Side-chain changes in a minibinder against YybR

The target is the putative HTH-type transcriptional regulator YybR from Pandoraea.

Target sequence: MPRNAALARTDDVASRYNVYMEGCPARLVFSRLADKWSLLIVKILRDDAQRFNQLRREIGGISPKALSQTLQKLERDGLVHREAFATVPVTVEYSLTELGRTLSELVDPLVAWAENHIEEVLRSQNRFDDH

Starting binder sequence: SKEKKRELKKQLKILSRPSFASEKELEREYDKFRELYLEFVDAVFYGDDDDEDEEEGYDLLDELLAAGEKHYKKQMKKFKNQ

In silico complex, binder last:
């Protein structure tokens, strides 16, 4: 039976969705994991809530537009919470939601793999491009 | 967000006054400043126009926030030392 066979409806969430089916909404999560800015933001926010410019400083090379657009996507997905505090000075902080924290646990091994294997990946690219 | 920036700068001038009649008046004017700051930061964050002005907007936000805090703390010291 092919992996993308149509799902039968059940009460078990894991059996209601099949990522191999065309149009499966669970594929949205793959899009977020494939977005480098989303991954880095989620990883930083696991450690502590952050203000906008703290995230800008932590993520080298990110533009303010890219950061705001990515944070809005994460907020819309229910992974990040944006909150204003009436402190002195007033602060706006971003933090992981409960759902966002569960996703963040998957990001650590992805980052570790990337950092540990990037030299092998680059060597492979050089061999390919040099043919 | 030009109108929000103008309103925030106007309120900052109010906070820069040499004195306030009471601690309550200072707190009221600082509350207004915080509200206008949050309106401006939301306009910058959720705005989808004009990429070249966004960097300037965030730098300005930091400057205005620090200035407002400085004025507030300076004036609050006068009430706390009384």
């Amino acid at each position: 039976m092919p992996r993308n066979a149509a799902l039968a409806r059940t009460d078990d969430v894991a059996s209601r969705y099949n990522v191999y089916m065309e149009g499966c909404p669970a594929r949205l999560v793959f899009s977020r994991l494939a977005d480098k800015w989303s991954l880095l933001i989620v990883k930083i926010l696991r450690d502590d809530a952050q203000r906008f410019n703290q995230l800008r400083r932590e993520i080298g090379g990110i533009s303010p537009k890219a950061l705001s657009q990515t944070l809005q996507k994460l907020e819309r997905d229910g992974l990040v919470h944006r909150e204003a505090f009436a402190t002195v000075p007033v602060t706006v902080e971003y933090s992981l939601t409960e759902l966002g924290r569960t996703l963040s646990e998957l990001v650590d091994p992805l980052v570790a793999w990337a950092e540990n294997h990037i030299e092998e990946v680059l060597r492979s690219q050089n061999r390919f491009d040099d043919h | 967000s030009k109108e929000k920036k103008r309103e925030l700068k106007k309120q900052l001038k109010i906070l820069s006054r040499p004195s306030f009649a009471s601690e309550k008046e200072l707190e009221r004017e600082y509350d207004k400043f915080r509200e206008l700051y949050l309106e401006f930061v939301d306009a910058v964050f959720y705005g989808d126009d004009d990429d070249e002005d966004e960097e300037e907007g965030y730098d300005l936000l930091d400057e205005l926030l620090a200035a407002g805090e400085k004025h507030y703390k300076k004036q609050m010291k006068k009430f706390k030392n009384q």

All structures and binding outcomes here are computed predictions, and none has been measured.

Q: In the starting binder, our first reference, Arg34 touches the target's Ala86, Thr87 and Val90, Asp42 forms a salt bridge with its Arg82, and Tyr58 rests on its Phe52 and Pro64. Should we expect Arg34→Glu/Asp42→Glu/Tyr58→Phe to leave binding intact, or change it?

A: Change it, much for the worse, by prediction. The variant cannot be placed reliably on the target. The charge reversal at 34 is a suspect, but any of the three changes could be responsible.

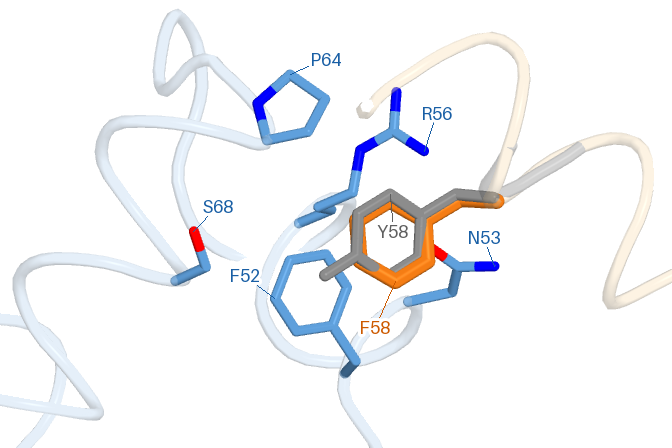
Tyr58→Phe overlaid on the reference pose near target Phe52 and Pro64, with the old side chain gray, the new one orange and target residues blue. These views use one predicted model apiece and draw its polar contacts as dashes; some don't hold up in repeat predictions, and the text doesn't count them.

Q: The binder's Phe45 nestles among target Phe52, Ser68, Leu71, Gln72, Arg82 and Tyr94. Does the Phe45→His variant hold on more tightly?

A: Seemingly not; its predicted grip loosens, and no dependable pose emerges. A smaller, more polar ring probably suits this partly hydrophobic pocket less well.

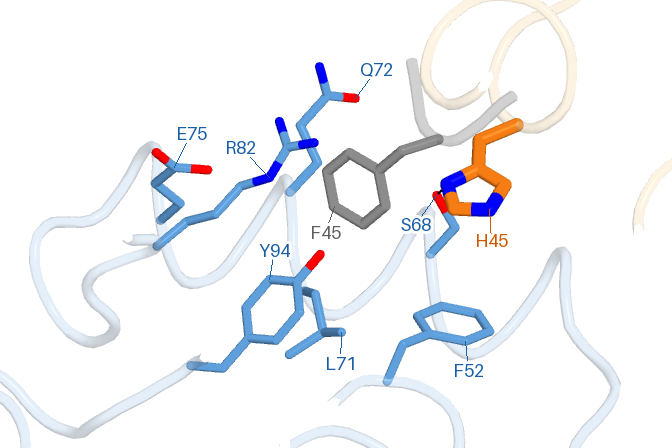
Phe45→His among target Phe52, Leu71, Gln72 and Tyr94.

Q: Asp62, in the binder's third helix, hydrogen-bonds to target Asn53. Does Asp62→Met weaken or strengthen the grip?

A: Weakens it greatly, in the prediction, leaving the binding mode uncertain. Methionine presumably makes a poor substitute for a short, charged side chain beside a polar patch.

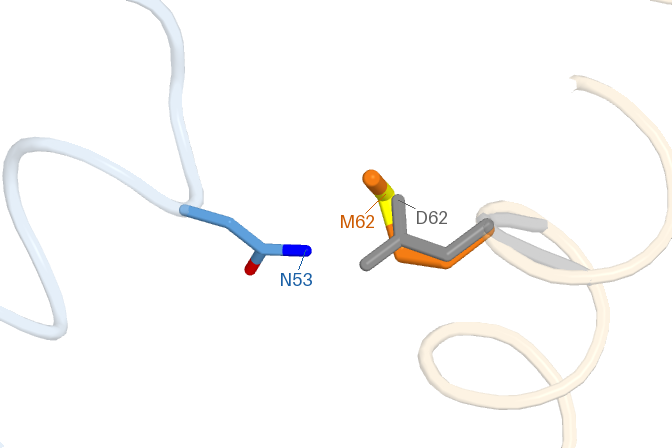
Asp62→Met overlaid on the reference pose beside target Asn53.

Q: Should we expect Asp62→Leu, replacing the same partner of target Asn53, to leave binding intact, or change it?

A: Change it, with predicted binding far worse and again no settled pose. A flexible and a branched hydrophobic residue fare alike, suggesting that this site needs polarity or charge.

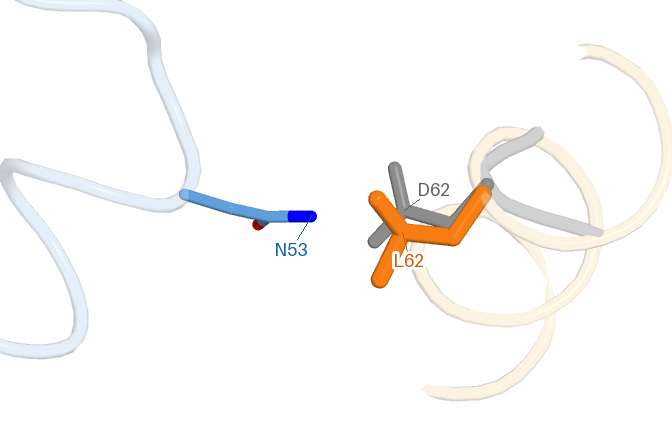
Asp62→Leu overlaid on the reference pose beside target Asn53.

Q: Val41, in the binder's second helix, only grazes Arg82 and Val92 on the target's strands. Does the Val41→Tyr variant hold on more tightly?

A: Seemingly yes; predicted binding improves, and this becomes the reference. Tyrosine lies against both residues and hydrogen-bonds to target Tyr94, so its reach and polar tip probably use space that valine leaves empty. Binder Asp59 also gains a salt bridge to target Arg56, while binder Phe45 and Tyr46 lose contact with target Arg82.

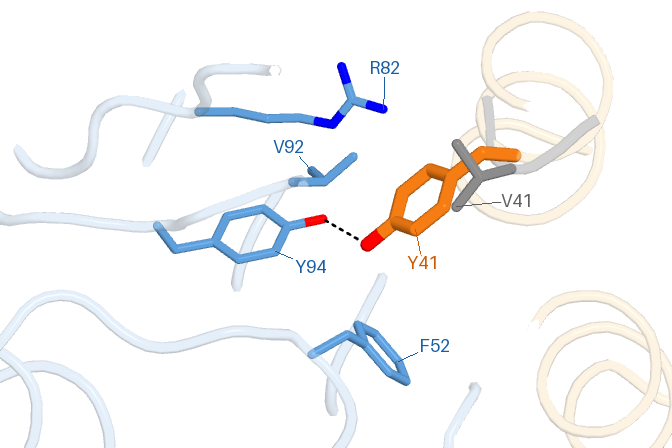
Val41→Tyr with target Phe52, Arg82, Val92 and Tyr94.

Q: Binder Arg34 hydrogen-bonds to the backbone of target Thr87 and touches Ala86 and Val90 in that loop, while binder Tyr37 leans on the same valine. Does Arg34→Trp/Tyr37→Trp weaken or strengthen the grip?

A: Weakens it sharply, as computed. Two bulky rings may crowd the loop, though there is no trustworthy structure to confirm it.

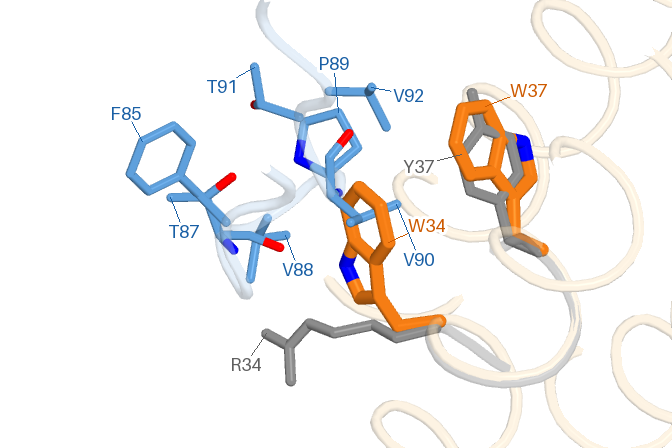
Arg34→Trp/Tyr37→Trp overlaid on the reference pose near target Thr87, Val88 and Val90.

Q: Binder Phe45 still fills its pocket, and its backbone hydrogen-bonds to target Gln72. Should we expect Phe45→Pro to leave binding intact, or change it?

A: Change it, far for the worse in the model, with no clear placement. Proline removes the ring and lacks the amide hydrogen a helix uses, so it likely disturbs both packing and backbone.

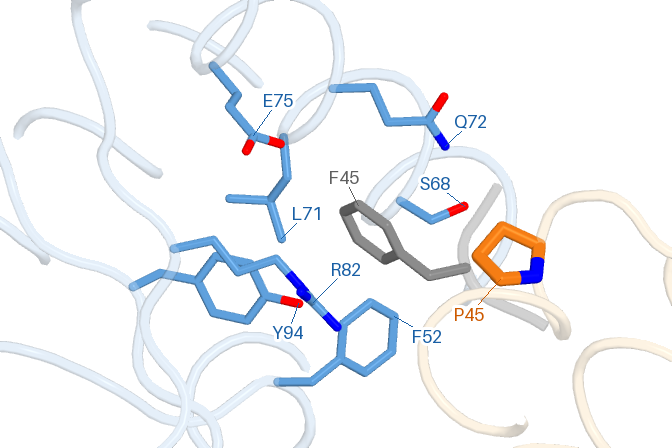
Phe45→Pro overlaid on the reference pose among target Ser68, Leu71 and Gln72.

Q: Take that same Phe45 together with binder Glu55, which pairs with target Arg56 and touches target Pro64. Does the Phe45→Met/Glu55→Asp variant hold on more tightly?

A: Seemingly not; its predicted grip stays similar, and the reference stands. Met45 touches only target Phe52, and Asp55 has no lasting partner. New contacts, from binder Tyr41 to target Tyr94 and binder Tyr58 to target Ser68, may compensate.

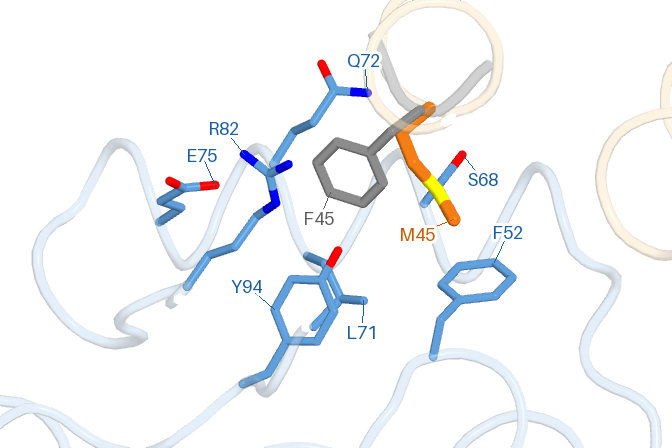
Phe45→Met among target Phe52, Ser68 and Tyr94.

Q: The reference's Phe45 contacts target Phe52, Ser68, Leu71, Gln72 and Tyr94. Does Phe45→Tyr weaken or strengthen the grip?

A: Strengthens it, by prediction, and the change is carried forward. Tyrosine keeps those contacts, reaches target Arg82 and hydrogen-bonds to target Glu75. The likely advantage is a ring that still fits, with a hydroxyl for the pocket's polar edge.

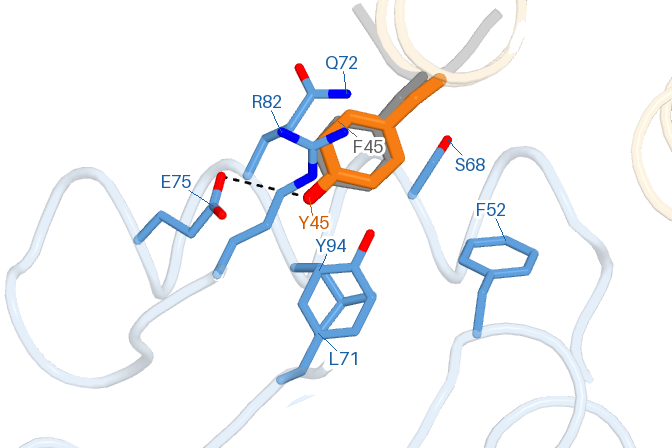
Phe45→Tyr among target Gln72, Glu75, Arg82 and Tyr94.

Q: Binder Leu38 sits against target Ala84 and Val90, and binder Tyr46 against target Gln72. Should we expect Leu38→Phe/Tyr46→Phe to leave binding intact, or change it?

A: Change it, with a large predicted loss. Yet Phe38 adds target Val92 to its neighbors, and Phe46 still meets Gln72. The contacts do not explain this result, and the round cannot separate the two changes.

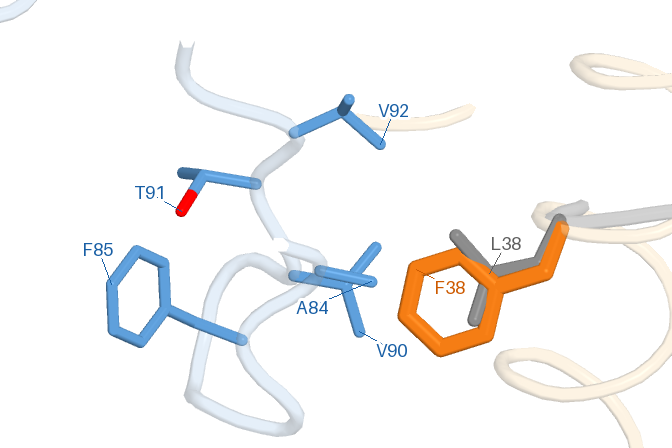
Leu38→Phe near target Ala84, Val90 and Val92.

Q: Binder Arg34 holds the target loop at Ala86, Thr87 and Val90, and binder Tyr46 touches target Gln72. Does the Arg34→Lys/Tyr46→Asn variant hold on more tightly?

A: Seemingly not; its modelled grip loosens greatly, and its position is unresolved. Lysine keeps the charge but lacks arginine's broad hydrogen-bonding group. This round and the previous one both remove Tyr46, which hints, without proof, that it matters.

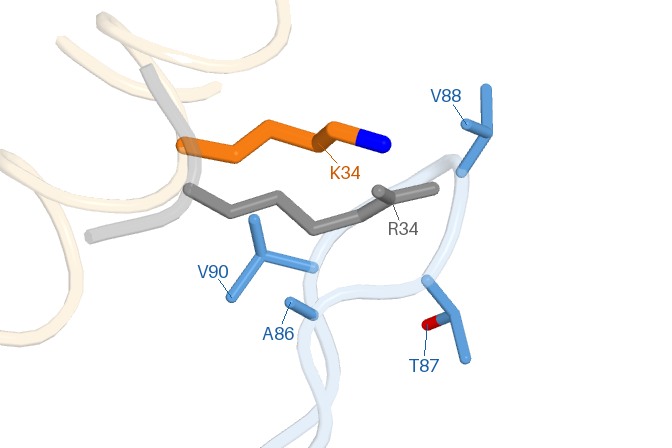
Arg34→Lys near target Ala86, Thr87 and Val90.

Q: While Arg34 makes those loop contacts, binder Leu65 rests on target Pro89. Does Arg34→Gln/Leu65→Ala weaken or strengthen the grip?

A: Strengthens it, as computed, giving a new reference. Gln34 keeps target Ala86 and the Thr87 backbone bond, while Ala65 only brushes the loop. Binder Tyr58 and Glu69 gain contacts with target Asn53 and Val88 respectively, although binder Tyr45 leaves target Phe52. Less bulk may let the loop settle, but neither change is tested alone.

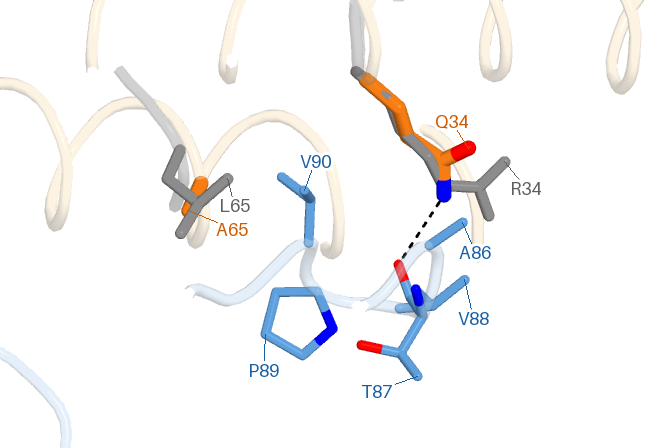
Arg34→Gln/Leu65→Ala around target Ala86, Thr87, Pro89 and Val90.

Q: Binder Tyr37 leans on target Val90. Should we expect Tyr37→Ile to leave binding intact, or change it?

A: Change it, much for the worse by prediction, with no convincing pose. Isoleucine is hydrophobic but shorter and branched near the backbone, so tyrosine's reach or flat face probably matters.

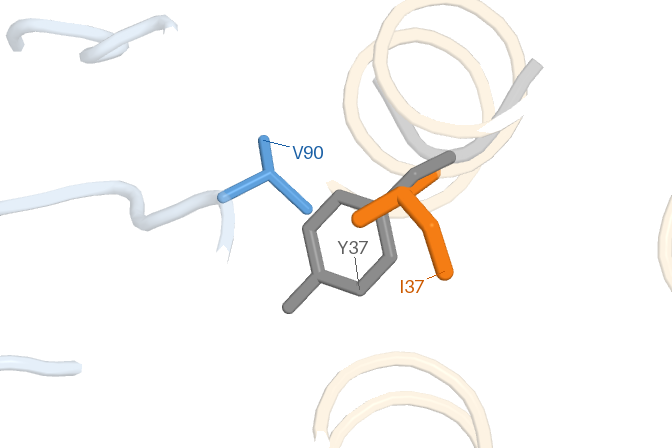
Tyr37→Ile overlaid on the reference pose beside target Val90.

Q: Binder Tyr41 meets target Arg82, Val92 and Tyr94, binder Tyr45 fills the pocket by target Leu71, and binder Glu54 pairs with target Lys65. Does the Tyr41→His/Tyr45→Met/Glu54→Asp variant hold on more tightly?

A: Seemingly not; its predicted grip stays similar, so the reference remains. His41 hydrogen-bonds to target Arg82, Met45 touches target Phe52, and Asp54 finds no steady partner. Binder Asp62 loses its bond to target Asn53, but new bonds, including binder Tyr46 to target Glu75, may offset the losses.

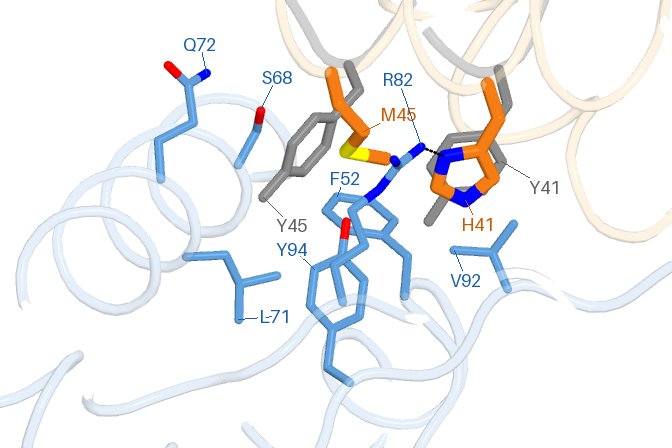
Tyr41→His/Tyr45→Met among target Phe52, Gln72, Arg82 and Val92.

Q: The binder's Gln34 contacts target Ala86 and Thr87, its Leu38 meets target Ala84 and Val90, and its Ala65 skims target Pro89 and Val90. Does Gln34→Arg/Leu38→Phe/Ala65→Ser weaken or strengthen the grip?

A: Strengthens it, in the prediction, and all three changes enter the reference. Arg34 hydrogen-bonds to the target backbone at Ala86 and Thr87, Phe38 extends to target Val92, and binder Ser65 and Tyr30 both bond to the backbone of target Val90. Satisfying the loop's exposed backbone plausibly helps, though no single change can be credited. Phe38 is evidently acceptable here, casting more suspicion on the earlier Tyr46→Phe.

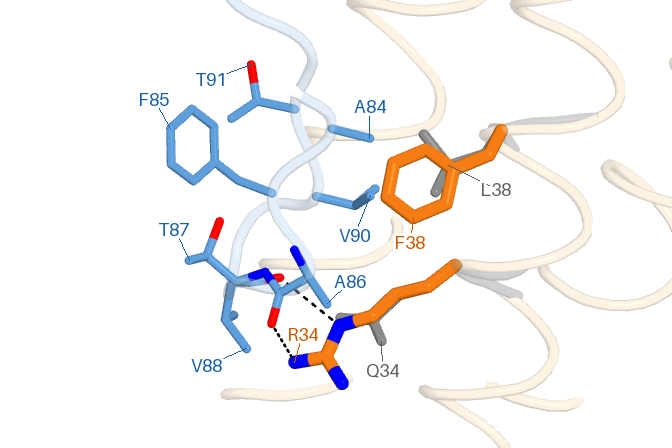
Gln34→Arg/Leu38→Phe near target Ala84, Ala86, Thr87 and Val90.

Q: Asp49, in a binder loop, scarcely reaches target Lys65. Should we expect Asp49→Gly to leave binding intact, or change it?

A: Leave it about intact, as modelled, and the change is not kept. Gly49 bonds to that lysine through its own backbone, and binder Asp51 gains contact with target Pro64 as binder Glu55 loses it. The rearrangement looks like an even trade.

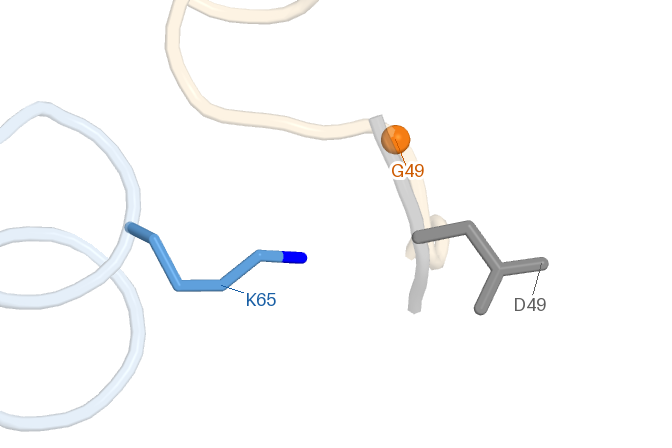
Asp49→Gly beside target Lys65.

Q: Binder Tyr45 bonds to target Glu75 from its pocket, and binder Ser65 to the backbone of target Val90. Does the Tyr45→Trp/Ser65→Lys variant hold on more tightly?

A: Seemingly not; its predicted grip is far looser. Tryptophan occupies the pocket, but both hydrogen bonds disappear, and the new lysine sits near the target's positive Arg51. Repulsion and lost bonds may both contribute.

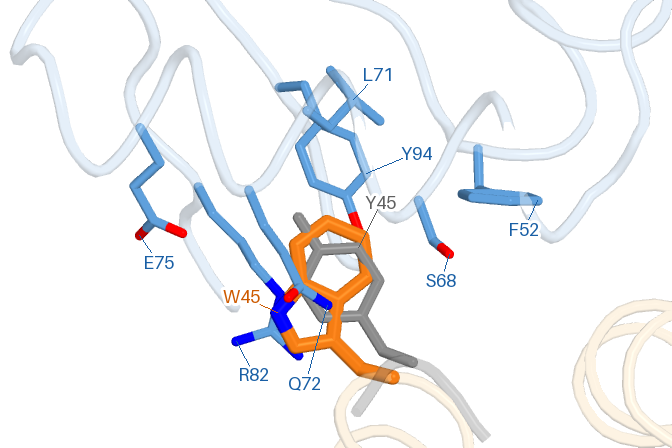
Tyr45→Trp among target Phe52, Leu71, Glu75 and Tyr94.

Q: The binder's Arg34 bonds to the target loop's backbone, its Tyr41 meets target Arg82, Val92 and Tyr94, and its Glu54 reaches target Pro64, Lys65 and Ser68. Does Arg34→Gln/Tyr41→Glu/Glu54→Asp weaken or strengthen the grip?

A: Weakens it, by prediction. Gln34 preserves the loop contacts and Glu41 forms a salt bridge with target Arg82, but Asp54 loses steady contact, and binder Tyr58 leaves target Pro64. Since Asp54 also appears in a neutral round, losing the ring at 41 may be the greater cost.

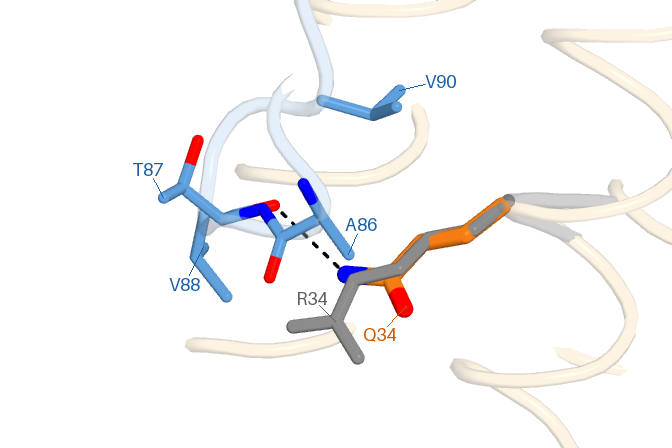
Arg34→Gln near target Ala86, Thr87 and Val90.

The best design overall carries Leu38→Phe/Val41→Tyr/Phe45→Tyr/Leu65→Ser and is predicted to bind far better than the start.

Final binder sequence: SKEKKRELKKQLKILSRPSFASEKELEREYDKFRELYFEFYDAVYYGDDDDEDEEEGYDLLDELSAAGEKHYKKQMKKFKNQ

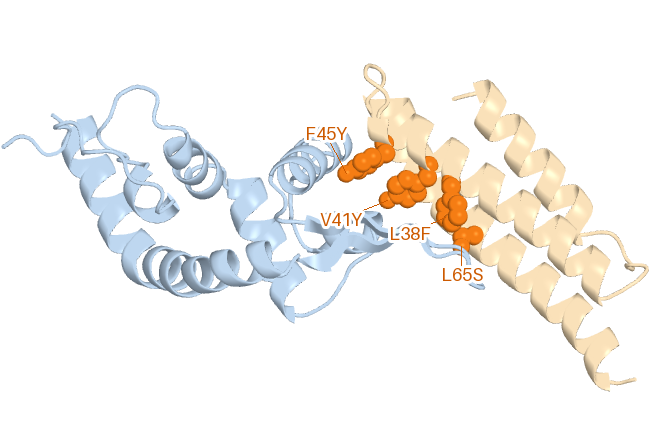
The whole final complex, with the target pale blue, the binder pale orange and side chains that differ from the start as orange spheres.

What does this target want from a binder? The predictions favor an aromatic face on the binder's second helix. Tyr41 and Tyr45 have the clearest support, each improving the design alone by combining ring packing with a hydrogen bond, to target Tyr94 and Glu75 respectively. Binder Tyr37 and Phe38 cover target Val90, and Tyr46 seems worth keeping beside target Gln72. Arginine or glutamine at binder position 34 engages the target loop's backbone, while Asp42 pairs with target Arg82.

On the binder's third helix, the predictions favor aspartate at 62, facing target Arg51 and Asn53, and probably a small residue at 65. Binder Glu54, Tyr58 and Asp59 add contacts around target Pro64, Phe52 and Arg56, though their individual worth is untested.

The predictions disfavor proline or histidine at binder position 45, isoleucine at 37 and hydrophobic residues at 62. With less certainty, because the changes come in groups, they also argue against lysine at 65, glutamate at 34 or 41, and paired tryptophans at 34 and 37.